The target is exodeoxyribonuclease III, a DNA repair enzyme, from Betaproteobacteria; the sequence used here may cover only part of the protein. The site comprises a strand near the N-terminus, the helical region after it, and a C-terminal loop.

Target sequence: MPKIVSANLNGIRSAAKKGFFEWLQKEAPDFVCVQELKAQAADMTEDFLAPAGYVGHFHYAQKKGYSGVGVYSRRQPDSVRIGFGNTEFDDEGRYVECDYGDLTVISVFGRSCCWLF

The binder is a 124-residue nanobody, numbered sequentially and not by an antibody scheme.

Starting sequence: EVQLVESGGGLVQPGGSLRLSCAASGRTFSIYAAGWYRQAPGKGRELVAGIYWSSGSTGYADSVKGRFTISRDNAKNTLYLQMNSLRPEDTAVYYCAFLFASGGGFGEIIEEYWGQGTLVTVSS

Modelled complex:
Amino acid sequence: MPKIVSANLNGIRSAAKKGFFEWLQKEAPDFVCVQELKAQAADMTEDFLAPAGYVGHFHYAQKKGYSGVGVYSRRQPDSVRIGFGNTEFDDEGRYVECDYGDLTVISVFGRSCCWLF
Amino acid sequence: EVQLVESGGGLVQPGGSLRLSCAASGRTFSIYAAGWYRQAPGKGRELVAGIYWSSGSTGYADSVKGRFTISRDNAKNTLYLQMNSLRPEDTAVYYCAFLFASGGGFGEIIEEYWGQGTLVTVSS
């Protein structure tokens, strides 16, 4: 079974300063769903977008410093869906879905990838 | 590291009952939630039942409501599934999964751990 982790970062820049990317390299999970990026595309450095050994896919909010979710994984997805397909809800950066054929990993506000109630 | 040991699977006739157990051991983490998933041949894995560890709040797939009961023993870090009125369509490999909450210093972490699976066969 793949190792899947969900992490509420409360700001990816703050989490980086507090050791998130060091933790990522040490624990080396297969998939990490991240929430509360609190950053937009312009704030994302290459180190945040594609840390060593990982690719990342993100949904950013329109509002600066707010929300945002993403998936880090060790392999490329077959397809990626960003948002729910509704512009009223998709402005808040709450949904990214990565399909790997044998597995689909979803990062969504307040939820683990494999826990749906 | 964390180990999950499932037990209680087997062959049972339609209308029968089984009780699955899943004991968590290893590193000490706060259990956030746990659940049972199943995978029938040629189908995807589906959530059967889940329980939030602290509150005991439960949820069930529609296909098992009224027949299956999820429970936990908080002191033993053990998850249970009581399966009653079993039907052939309940035949599957059943997996337990635990969600462990921890802090990495940088934020809140939920880690998923999965058992190896236990086969339940419901057949005449």

All structures and binding effects here are computed predictions, not experimental findings.

At the start, the binder's CDR3 loop lies along the target strand, with Glu108, Ile110 and Glu112 making backbone hydrogen bonds to target Asn8, Ser6 and Ile4, respectively. Binder Phe106 nestles among target Leu9, Ala15, Lys18, Phe20 and Trp23. Each step makes one or more swaps in the template, the best design so far.

The first step is G105M, in CDR3, and predicted engagement of the target wanes. Gly105 only grazes target Lys18, and with methionine the binder cannot be placed reliably, so no new contacts explain the loss. The swap is dropped.

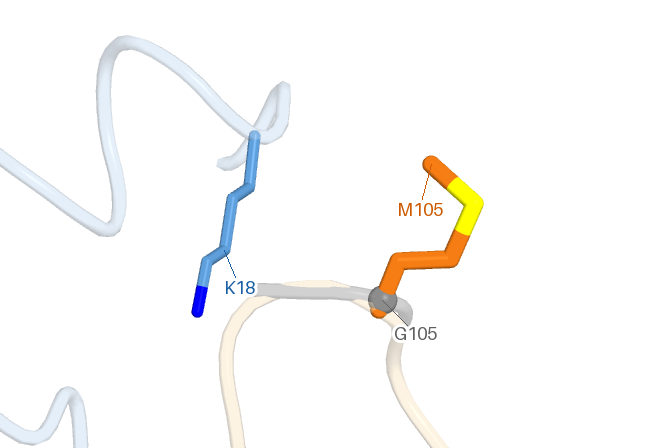
G105M near target Lys18, with the old residue gray, the new one orange and target residues blue. Here and below, any dashes link polar atoms that lie close in one sampled model; the description keeps to bonds found in a majority of the models.

The effect of E112D, also in CDR3, is to reduce modelled binding, so the template stands. Glu112 pairs with target Ile4 through its backbone, whereas the variant has no dependable pose. Aspartate keeps the charge but is shorter and generally less suited to strands, which may unsettle the pairing.

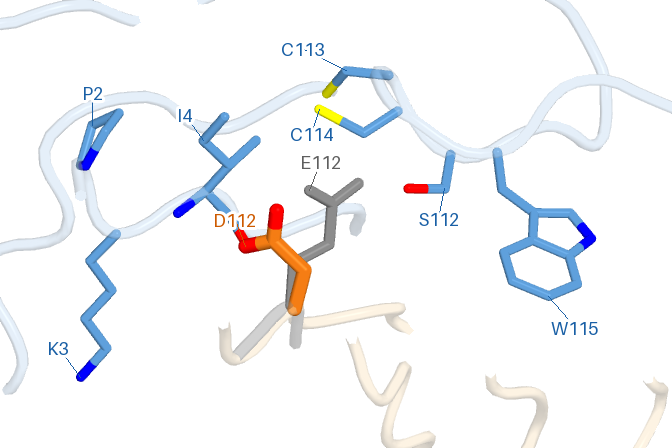
E112D laid onto the earlier pose, with target Pro2 to Ile4 and Ser112 to Trp115.

Set against the template, S57D+A97Y+E112L has superior predicted binding. The pose shifts, and Leu112 keeps the backbone bond to target Ile4 while also packing against it, a natural hydrophobic match. Neither Asp57 in CDR2 nor Tyr97 in CDR3 makes steady target contact, and nor did their predecessors. Leucine is a plausible contributor, though this step cannot separate the swaps. All three enter the template.

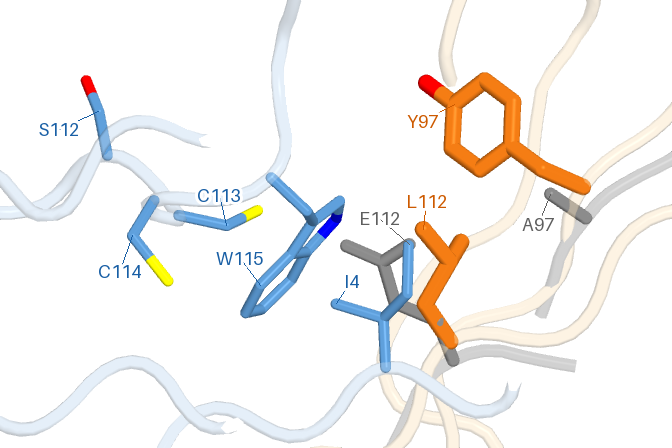
E112L and A97Y, with target Ile4 and Ser112 to Trp115.

The I109S variant is predicted to engage far less strongly than the template and is discarded. Ile109, in CDR3, rests against target Trp23; with serine, no reliable pose emerges. A small polar side chain probably covers that aromatic ring poorly.

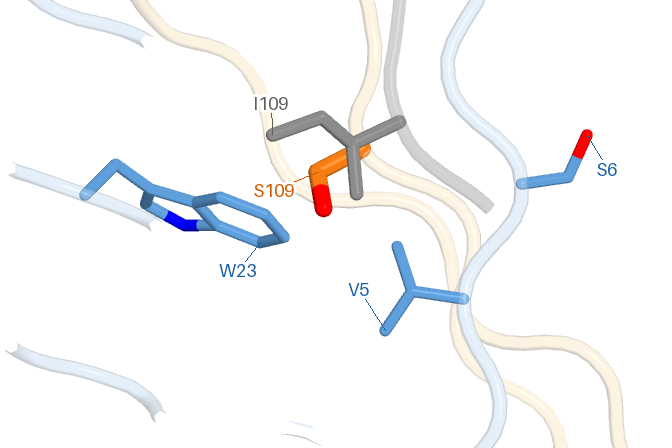
I109S laid onto the earlier pose, with target Val5, Ser6 and Trp23.

After L99F+G105L+I109T, all in CDR3, the binder is expected to lose affinity. Phe99 loses leucine's contact with target Trp115, Leu105 grazes target Trp23 instead of Lys18, and Thr109 leaves target Trp23 for Lys3 and Val5. The strand pairing slips: binder Glu108 now bonds to target Ser6 instead of Asn8, and binder Ile110 to target Ile4. Binder Phe106 gives up target Leu9 and Ala15 and gains Gly19. This change of register may explain the loss, and none of the swaps is kept.

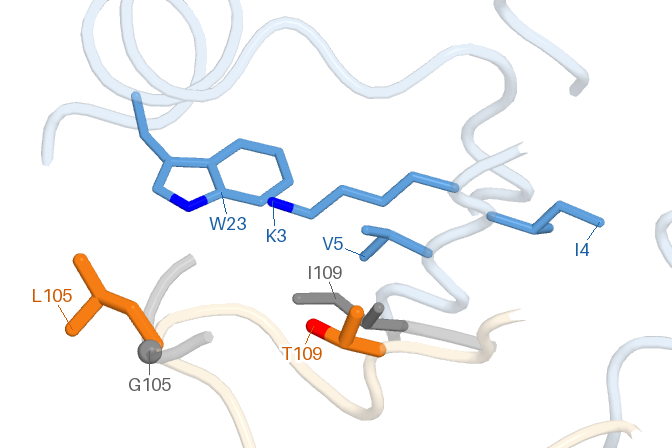
I109T and G105L with target Lys3 to Val5 and Trp23, the old binder laid onto the new pose.

In a word, the prediction for G105N is neutral. Asparagine brushes target Lys18 just as glycine does, apparently adding nothing useful. The template keeps glycine.

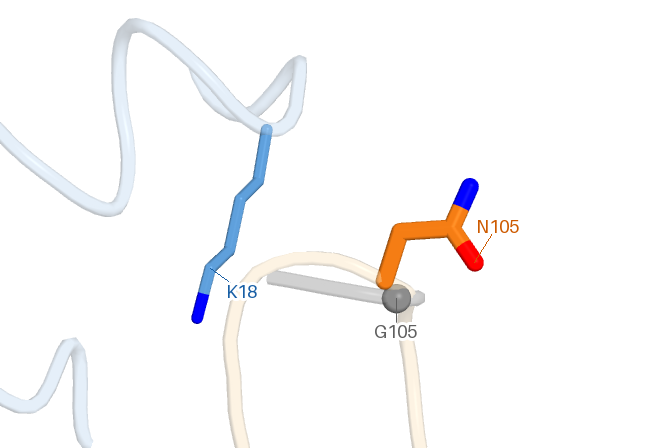
G105N beside target Lys18.

With F106L+G107S+I110L, computed engagement falls sharply. In the template's CDR3, Phe106 fills the helical patch, Gly107 skims target Asn8, and Ile110 pairs with target Ser6. The variant cannot be placed with confidence and is set aside. Losing an aromatic ring, a flexible glycine or a strand-favoring isoleucine could each contribute.

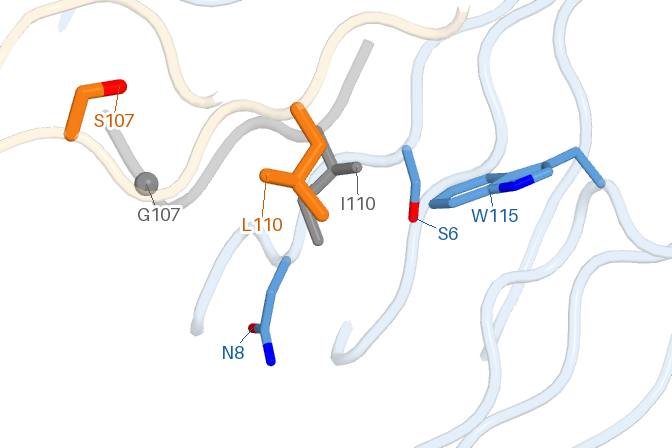
I110L and G107S laid onto the earlier pose, with target Ser6, Asn8 and Trp115.

The effect of F106I alone is a large reduction in predicted binding. The ring's packing against target Leu9, Ala15, Lys18, Phe20 and Trp23 gives way to an uncertain pose. Hydrophobicity alone seems insufficient here, perhaps because branched isoleucine cannot mimic a broad, flat ring. Phenylalanine stays.

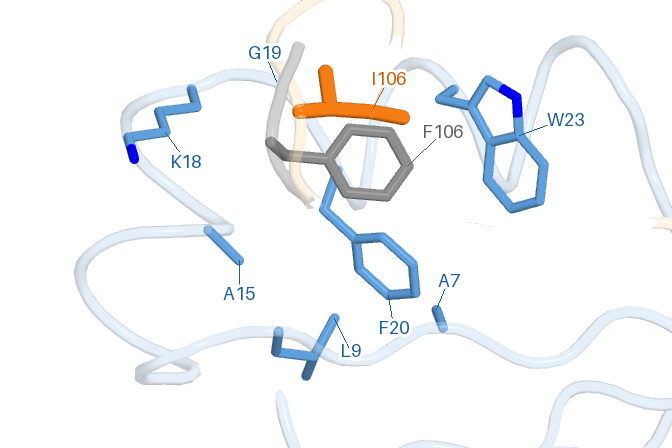
F106I among target Leu9, Ala15, Lys18, Phe20 and Trp23.

Compared with the template, F106Y is inferior in modelled binding and is not kept. Again no trustworthy pose replaces phenylalanine's contacts. Retaining the ring may explain why the loss is smaller than with isoleucine, while the added hydroxyl may be awkward to bury in this largely nonpolar patch.

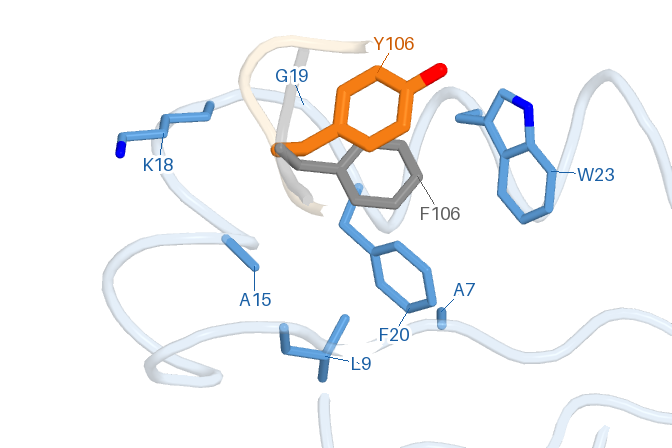
F106Y among target Leu9, Ala15, Lys18, Phe20 and Trp23.

The L112R variant is predicted to engage much less strongly, so leucine remains. Leu112 both bonds to and packs against target Ile4, whereas arginine yields no settled pose. Since glutamate supported the pairing earlier, charge as such is unlikely to be the whole problem; arginine's length or positive sign may matter.

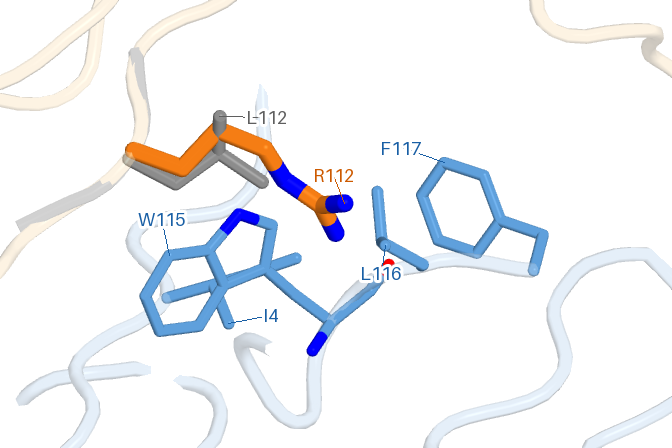
L112R laid onto the earlier pose, with target Ile4 and Trp115 to Phe117.

After L99W, the binder shows a predicted gain in affinity. Leu99 lies against target Trp115, while Trp99 lies against target Ser6, and binder Ile110 now packs there too. The larger ring plausibly fills space beside the paired strands. Trp99 joins the template.

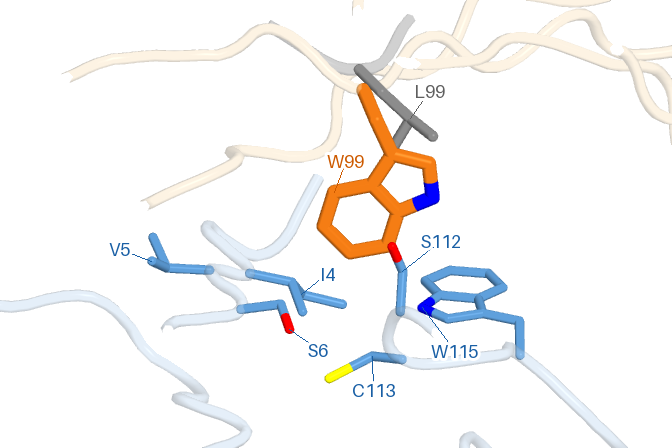
L99W with target Ile4 to Ser6, Ser112, Cys113 and Trp115.

For Y52R, in CDR2, the computed verdict is neutral. Tyr52 has no steady target contact, and arginine only just reaches target Arg111, probably too lightly for their like charges to matter. The template is unchanged.

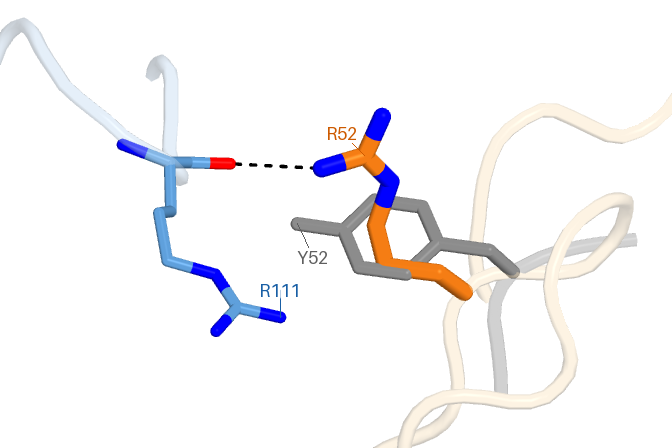
Y52R near target Arg111.

With Y32N, in CDR1, predicted engagement stays about the same. Tyrosine's faint touch on target Ser112 disappears with asparagine, suggesting that it contributes little. The swap is not carried forward.

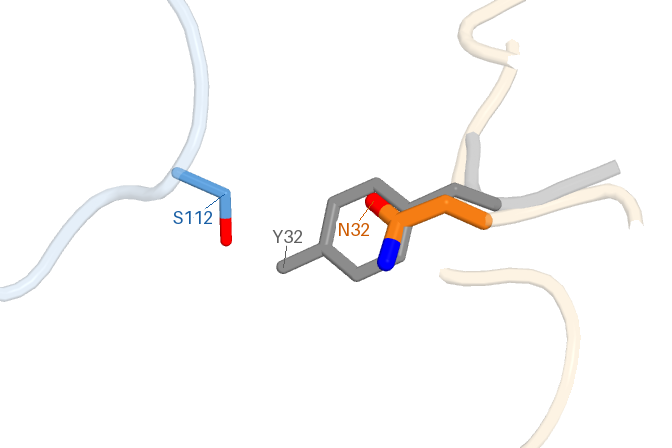
Y32N near target Ser112.

The effect of W99D is to reduce modelled engagement, so tryptophan stays. Aspartate makes no steady target contact, and binder positions 99 and 110 both stop packing against target Ser6, although binder Leu112 gains contact with target Trp115. A short, charged side chain presumably cannot fill the space the ring occupied.

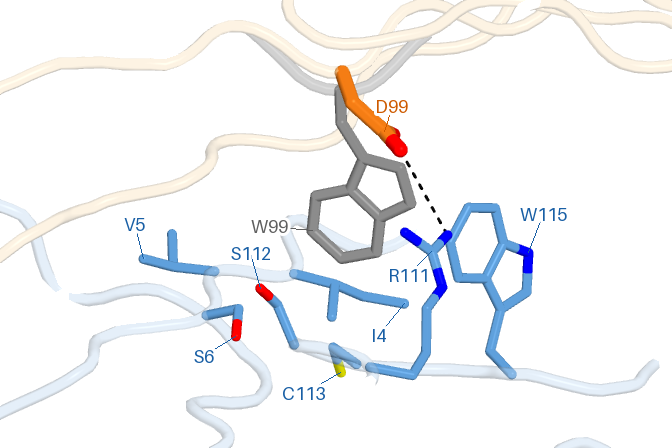
W99D with target Ile4 to Ser6, Arg111 to Cys113 and Trp115.

Set against the template, Y97A+W99D+G105E is far inferior in predicted binding and is discarded. Position 99 trades target Ser6 for Trp115, Glu105 loses glycine's light touch on target Lys18, and position 97 has no steady contact either way. The loss exceeds that of W99D alone, implicating one or both added swaps, but the contacts do not show why.

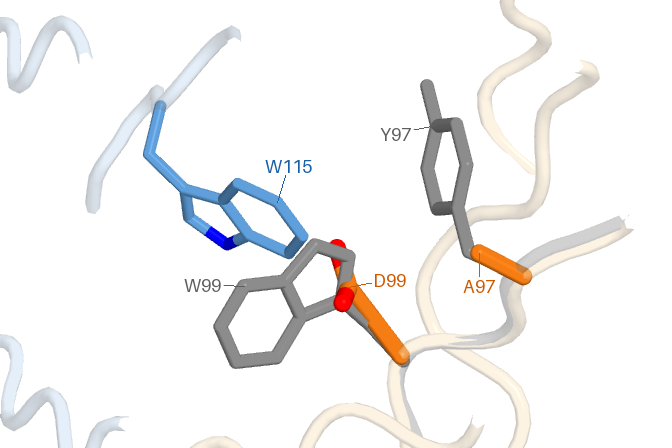
W99D and Y97A with target Trp115, the old binder laid onto the new pose.

The Y52R+A101P+G107M variant is predicted to engage more strongly than the template, and replaces it. Where Gly107 only skimmed target Asn8, Met107 settles against target Leu9, Ala15, Lys18 and Phe20, taking over the first two from binder Phe106. Its flexible, nonpolar chain seems well suited to this patch. Binder Tyr97, Glu108 and Ile109 gain packing against target Trp115, Asn8 and Ala7, respectively. Positions 52 and 101 have no steady target contact before or after, though Pro101 could stiffen CDR3, so methionine cannot take sole credit.

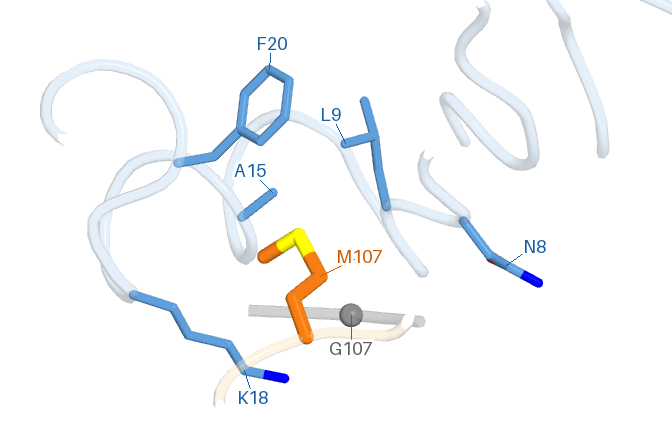
G107M with target Asn8, Leu9, Ala15, Lys18 and Phe20.

This is the best design overall, carrying Y52R+S57D+A97Y+L99W+A101P+G107M+E112L. Its predicted binding is far better than the starting design's, and its interface is modelled with moderate confidence.

Final sequence: EVQLVESGGGLVQPGGSLRLSCAASGRTFSIYAAGWYRQAPGKGRELVAGIRWSSGDTGYADSVKGRFTISRDNAKNTLYLQMNSLRPEDTAVYYCYFWFPSGGGFMEIIELYWGQGTLVTVSS

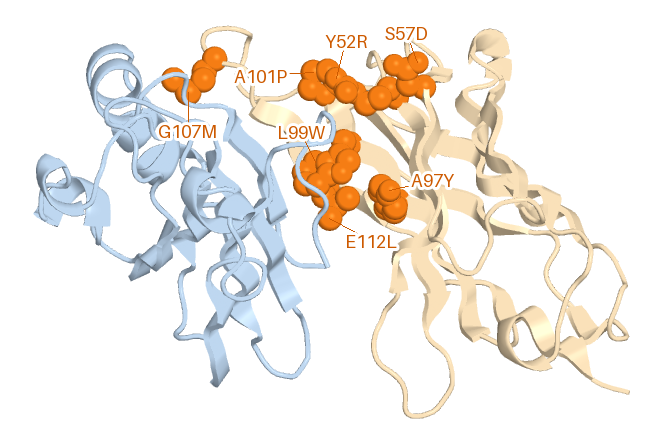
The whole final complex, with the target pale blue, the binder pale orange and side chains that differ from the start as orange spheres.

The predictions favor a CDR3 that pairs with the target strand through the backbones of binder positions 108, 110 and 112, with hydrophobic packing around it. On the helical side, they favor phenylalanine at 106 and isoleucine at 109 against target Trp23, joined by methionine at 107. Along the strand, they favor tryptophan at 99 over target Ser6 and leucine at 112 against target Ile4, though Met107 and Leu112 each arrived with other swaps. In the final model, binder Tyr37, Arg45, Leu47, Tyr97 and Trp99 cover target Trp115 and Phe117 between them, while framework Trp114 covers the target's N-terminus.

The predictions argue against isoleucine or tyrosine at binder position 106, serine at 109, aspartate at 99, aspartate or arginine at 112, methionine at 105, and combinations that pull the paired strands out of register.